# Shaping a minibinder against a winged helix-turn-helix regulator

A tryptophan, the only one in the target sequence, sits in the site explored here, near a proline-leucine patch and a few charged side chains. The target is a winged helix-turn-helix transcriptional regulator from Ornithinimicrobium pratense.

Target sequence: MGGGRRELVLDPDRQLVLSGGRRAHLTPLEYDVLHALLVEPGRVRDYAELTEQVWGTRHVGEAAQVHSVVKRVRRKLDRIASPVQVQVVHGVGFRAVVQPVAAPTDESGHDQVKGQ

Starting minibinder: SRNERILRALRRRDPELFRELERILEEYLANPERREEILERAREAFARRNARREREEEGDEEFSAVQDAQAMFNKQLARGLAEEVLRLFRENR

The 93-residue binder met the target mainly through helix 4, with support from helices 1 and 3. Each variant was built on the best design so far, called the reference, and compared with it. All structures and outcomes here came from computational prediction, and none was measured at the bench.

## 1. A71→F

The binder's A71, in helix 4, rested against target L29 and W55. Phenylalanine was predicted to weaken binding greatly. The variant could not be placed reliably on the target, perhaps because the ring needed more room than alanine's methyl group.

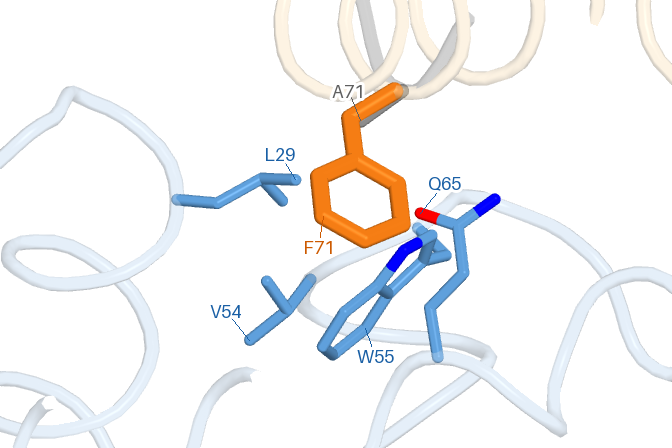
A71→F overlaid on the reference pose, with the old side chain gray, the new one orange and target L29, V54, W55 and Q65 blue. Dashes in these pictures mark polar contacts in a single prediction; the description keeps to bonds found in a majority of the models.

## 2. A71→L

Leucine replaced the same alanine beside target L29 and W55. Predicted affinity fell sharply, and no trustworthy pose emerged. Leucine usually suits hydrophobic neighbors, so size was a likelier problem than polarity.

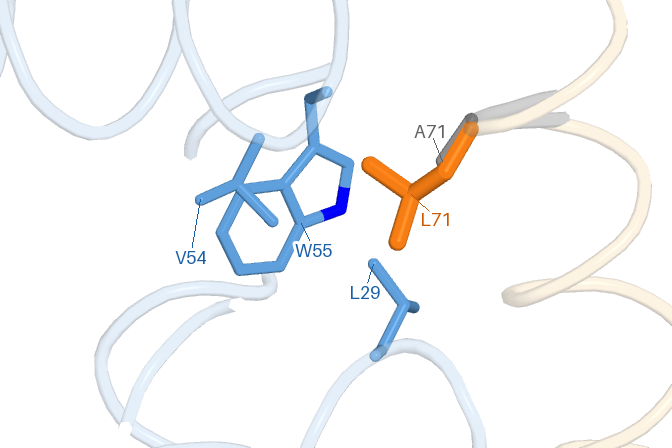
A71→L overlaid on the reference pose, beside target L29, V54 and W55.

## 3. N74→K

A helical turn further on, binder N74 touched target G56. Lysine was predicted to be strongly deleterious. The binding geometry became uncertain; a long, charged side chain may have fitted poorly against this target loop.

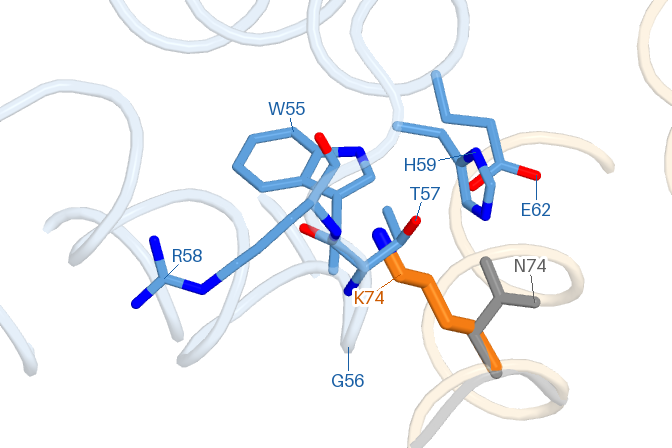
N74→K overlaid on the reference pose, near target W55 through H59 and E62.

## 4. R2→K

In helix 1, binder R2 lay against target P28, hydrogen-bonded to its backbone and formed a salt bridge with target D32. Lysine was predicted to weaken binding severely, leaving no dependable pose. Positive charge alone seemed insufficient, possibly because arginine's broad guanidinium group can reach several partners at once.

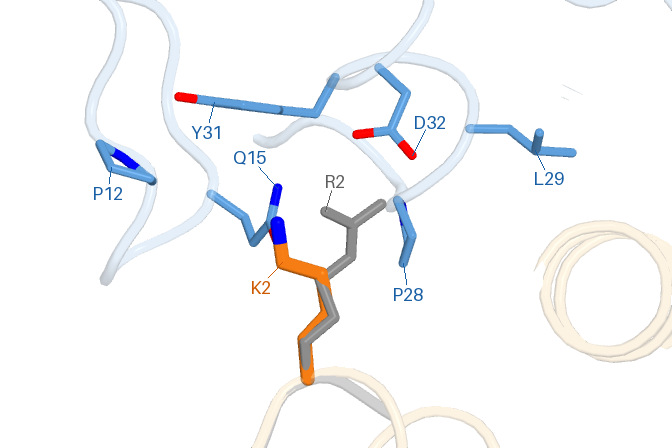
R2→K overlaid on the reference pose, with target residues including P28 and D32.

## 5. R2→W and R43→S

Binder R2 contacted target P28 and D32, while R43, in helix 3, leaned on target H59 and E62. Together the mutations decreased predicted affinity, and the placement was unclear. Both removed a positive charge near an acidic target residue, but their effects could not be separated.

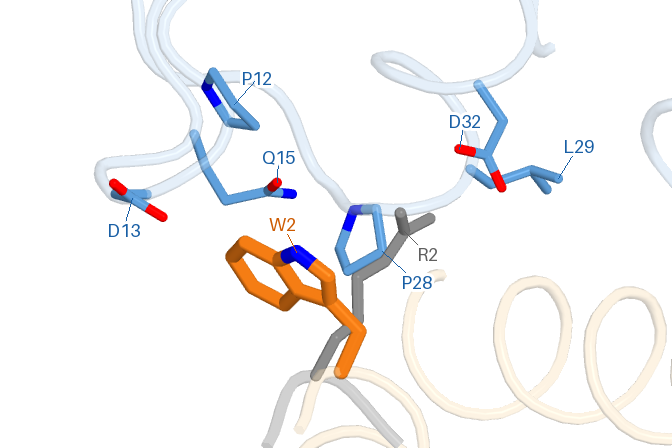
R2→W with target P12, D13, Q15, P28, L29 and D32.

## 6. K75→G

Binder K75, in helix 4, paired with target D32, touched target V54 and hydrogen-bonded to that valine's backbone. Glycine was predicted to be highly deleterious. No reliable complex resulted, but glycine cannot form the salt bridge and may also have loosened the helix.

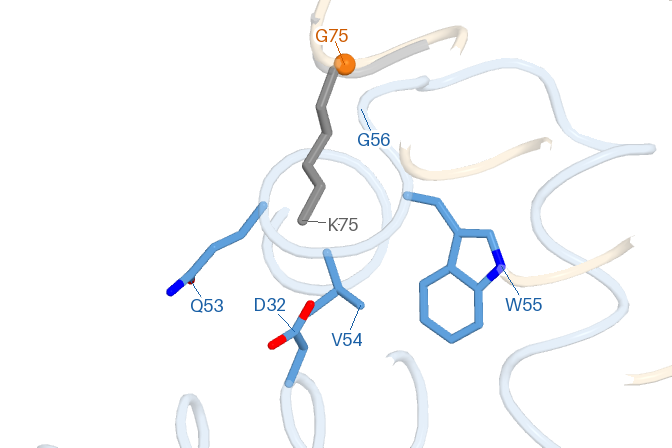
K75→G overlaid on the reference pose, near target D32 and Q53 through G56.

## 7. I6→R and R53→H

Binder I6, in helix 1, sat against target P28, whereas binder R53, in helix 3, had no consistent target partner. Predicted affinity dropped steeply, with no convincing pose. Putting a charge against the proline was a plausible cause, though neither mutation was tested alone.

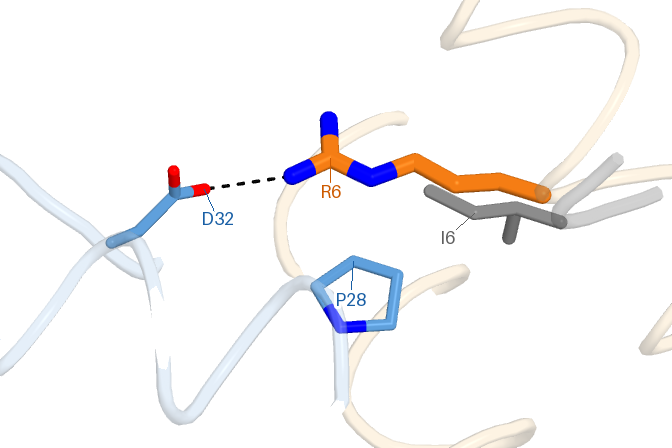
I6→R with target P28 and D32.

## 8. A71→M

Methionine, flexible and unbranched, took the place of the alanine facing target L29 and W55. It was predicted to weaken binding greatly, and the binder's position was unresolved. Flexibility apparently did not make up for the added volume.

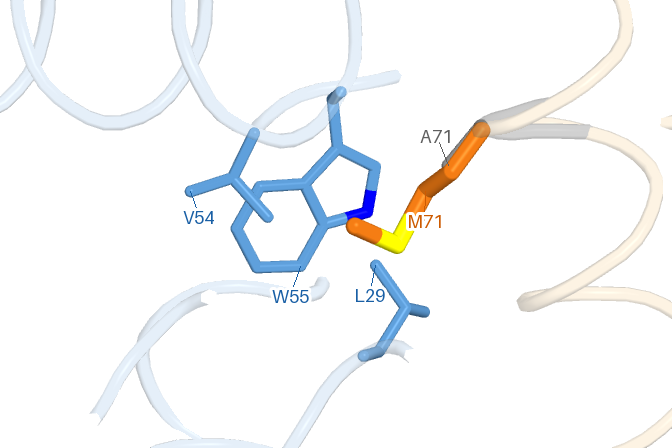
A71→M overlaid on the reference pose, beside target L29, V54 and W55.

## 9. R2→L

Leucine replaced the arginine that spanned target P28 and D32. The mutation was predicted to be deleterious, and no firm pose emerged. Leucine might suit a proline ring, but its side chain offers neither a salt bridge nor a hydrogen bond.

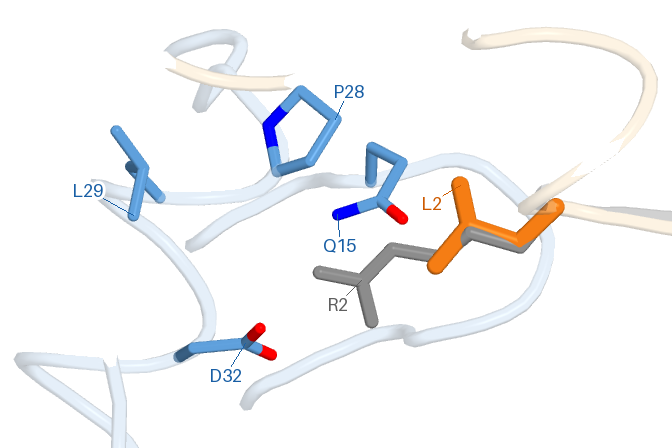
R2→L overlaid on the reference pose, near target Q15, P28, L29 and D32.

## 10. A71→V

Valine was a modest enlargement of the alanine next to target L29 and W55. Predicted affinity decreased sharply, again without a reliable placement. Alongside phenylalanine, leucine and methionine, this suggested that the position had room for little beyond a methyl group.

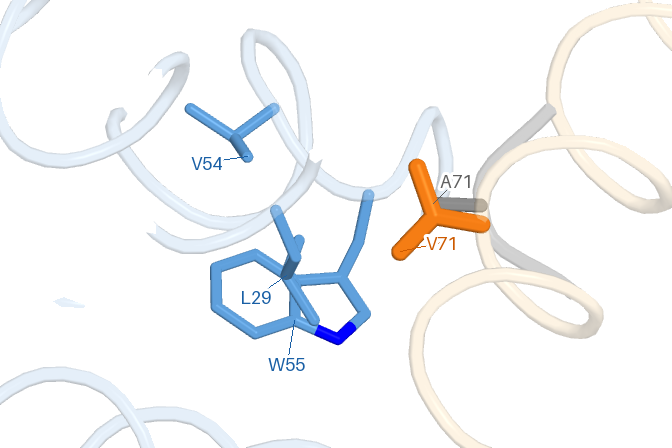
A71→V with target L29, V54 and W55.

## 11. Q67→A

Binder Q67, in helix 4, touched target Q65 and hydrogen-bonded to target R72. Alanine was predicted to be neutral, so the starting design remained the reference. A67 only grazed target L29 and Q65, while binder R43 gained a hydrogen bond to target H59. Either the glutamine contributed little or the new bond offset its loss.

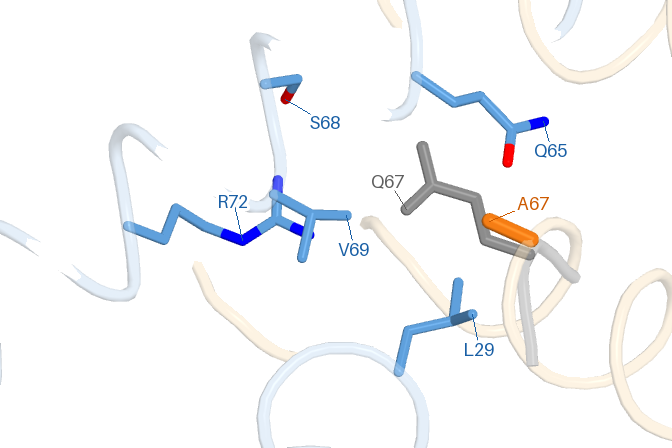
Q67→A with target L29, Q65, S68, V69 and R72.

## 12. N74→G

Glycine removed the binder side chain that had met target G56. This was predicted to strengthen binding, and the variant became the reference.

G74 lightly brushed target W55, G56, T57 and V60. Binder F46 and Q70 now reached target V60, with Q70 also hydrogen-bonding to its backbone, although binder A71 lost contact with target L29. Glycine usually destabilizes a helix, but here it may have let the binder settle closer to the target loop, which would also fit the lysine result.

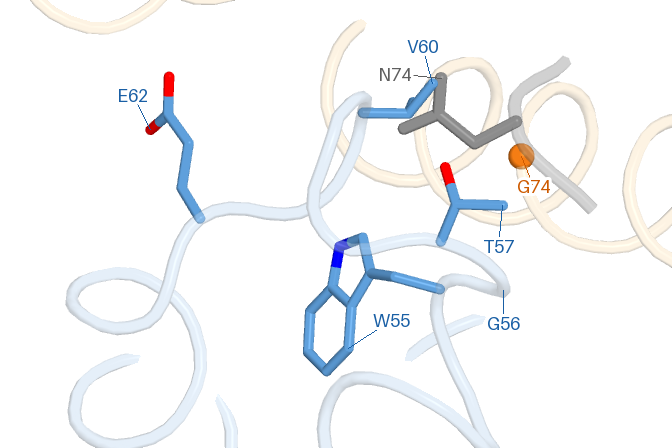
N74→G with target W55, G56, T57, V60 and E62.

## 13. R2→Q and G74→L

Binder R2 engaged target P28 and D32, and G74 skimmed the surface around target G56. The pair was predicted to be deleterious.

Q2 still touched P28 but lacked the hydrogen bond and salt bridge, while L74 met target E62. Binder A71 regained target L29 and K75 leaned on target W55, but target V60 lost its F46 contact and its backbone bond to Q70. Lost charge, added bulk or both could have been responsible.

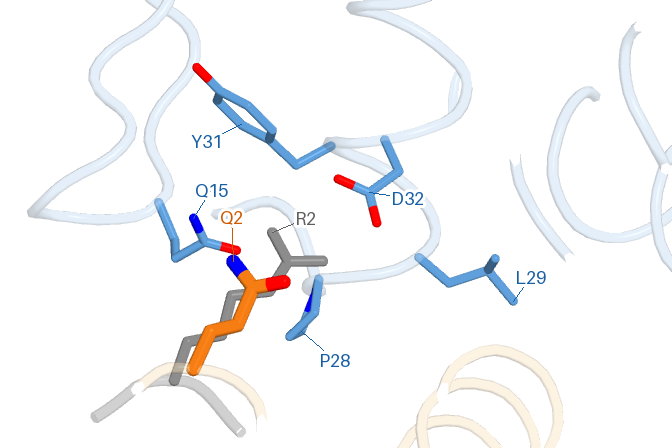
R2→Q with target Q15, P28, L29, Y31 and D32.

## 14. Q67→E

Glutamate replaced the similarly shaped glutamine that contacted target Q65 and R72. Predicted affinity increased, and the mutation was carried forward with G74. E67 lay against target L29 and formed a salt bridge with R72, while another appeared between binder E36 and target R58. Charge pairing probably offered something that neither glutamine nor alanine could.

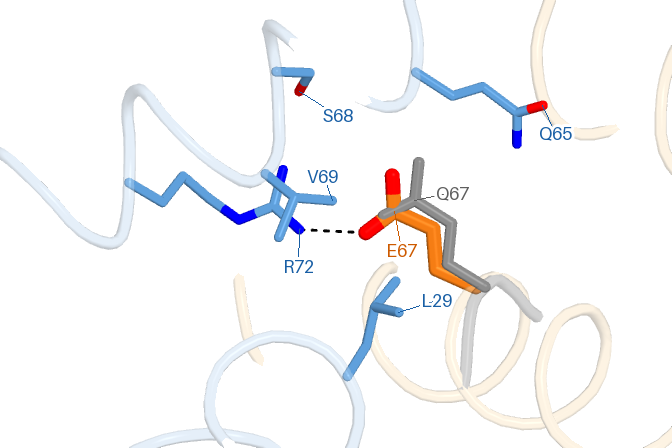
Q67→E with target L29, Q65, S68, V69 and R72.

## 15. E67→R and D68→S

Binder E67 contacted target L29 and R72; its neighbor D68 touched target P28 and hydrogen-bonded to the L29 backbone. The mutations were predicted to weaken binding drastically, and no credible pose remained. Repulsion from R72 and loss of the backbone bond were both plausible, inseparable causes.

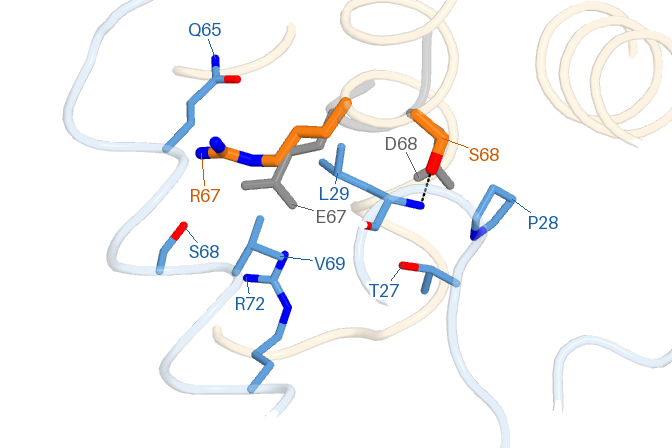
E67→R and D68→S with target residues including P28, L29 and R72.

## 16. K75→L

In the reference, binder K75 paired with target D32, touched target V54 and shared a backbone-to-backbone hydrogen bond with target W55. Leucine brought a large decrease in predicted affinity and an uncertain pose. Since leucine favors helices, the missing charged side chain was the simplest explanation covering both this variant and K75→G.

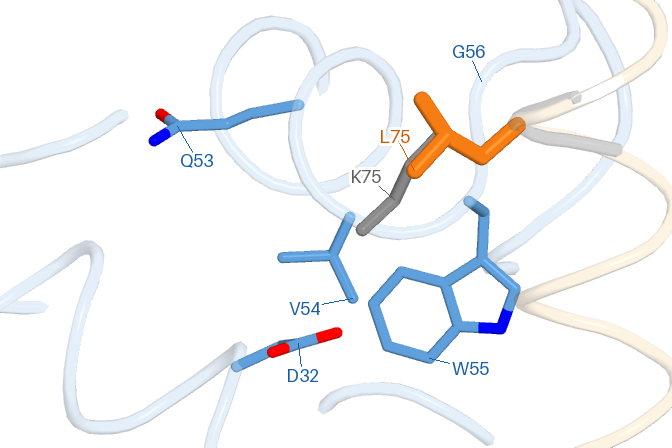
K75→L overlaid on the reference pose, near target D32 and Q53 through G56.

## 17. R2→K and Q70→Y

Binder R2 contacted target P28 and D32, while Q70, in helix 4, touched target V60 and hydrogen-bonded to target Q65. The combination was predicted to weaken binding.

K2 kept the arginine's contacts, but Y70 traded the glutamine's for target W55. Binder F46 reached target Q65, while binder E36 and K75 lost target R58 and V54, respectively. Tyrosine could not take sole blame, since R2→K alone had been predicted to be strongly deleterious in the starting design.

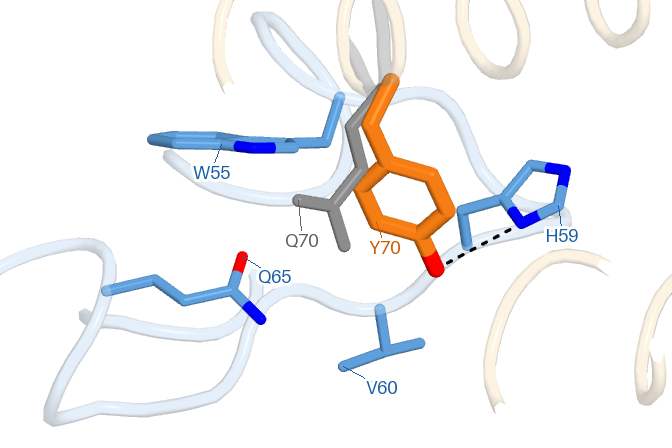
Q70→Y with target W55, H59, V60 and Q65.

## 18. N50→L and S64→L

Binder N50, in helix 3, scarcely reached target Q65, and S64, in helix 4, rested on target T27. The pair was predicted to be beneficial and was kept.

Each leucine retained its predecessor's partner. Binder R2 regained its bond to the target P28 backbone and Q70 added contact with target W55, while the salt bridge from binder E36 to target R58 disappeared. L64 may have covered T27's methyl group better, but the contacts did not clearly explain the gain, and neither mutation was isolated.

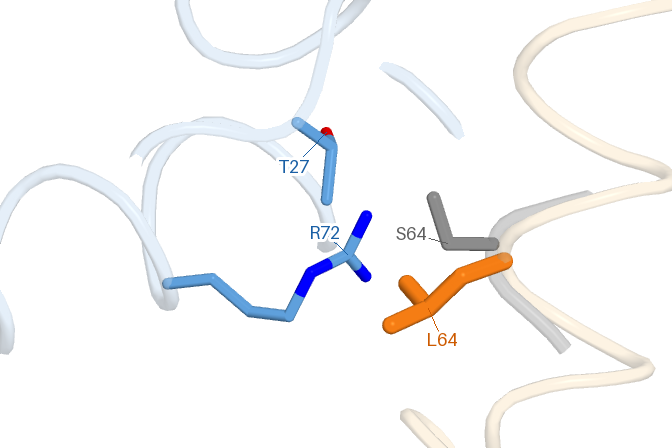
S64→L with target T27 and R72.

## The final design and what the target wants

The best design carried N50→L, S64→L, Q67→E and N74→G. Its predicted affinity was far higher than that of the start, and its interface was modelled with confidence.

Final sequence: SRNERILRALRRRDPELFRELERILEEYLANPERREEILERAREAFARRLARREREEEGDEEFLAVEDAQAMFGKQLARGLAEEVLRLFRENR

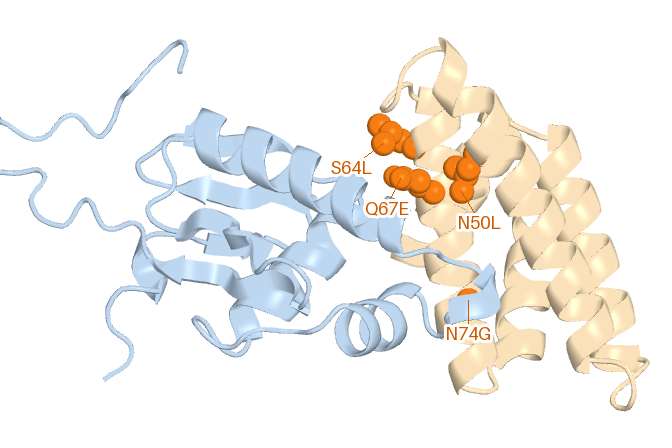
The final complex, with the target pale blue, the binder pale orange and side chains that differ from the start as orange spheres.

The predictions favored a binder helix that stayed small where it passed target W55 and G56, with alanine at 71 and glycine at 74. Around that close approach they favored complementary charges: binder R2 and K75 for target D32, and E67 for target R72.

Other preferences were less certain, because they rested on paired mutations. These included binder I6 against target P28, R43 against target H59, and the hydrogen-bonding D68 and Q70, which reached the backbones of target L29 and V60. Leucines at binder positions 50 and 64 were favored together.

The predictions argued against enlarging the binder's side chains at 71 or 74, replacing R2 even with lysine, stripping the charge from K75 and, more tentatively, placing a positive residue opposite target R72.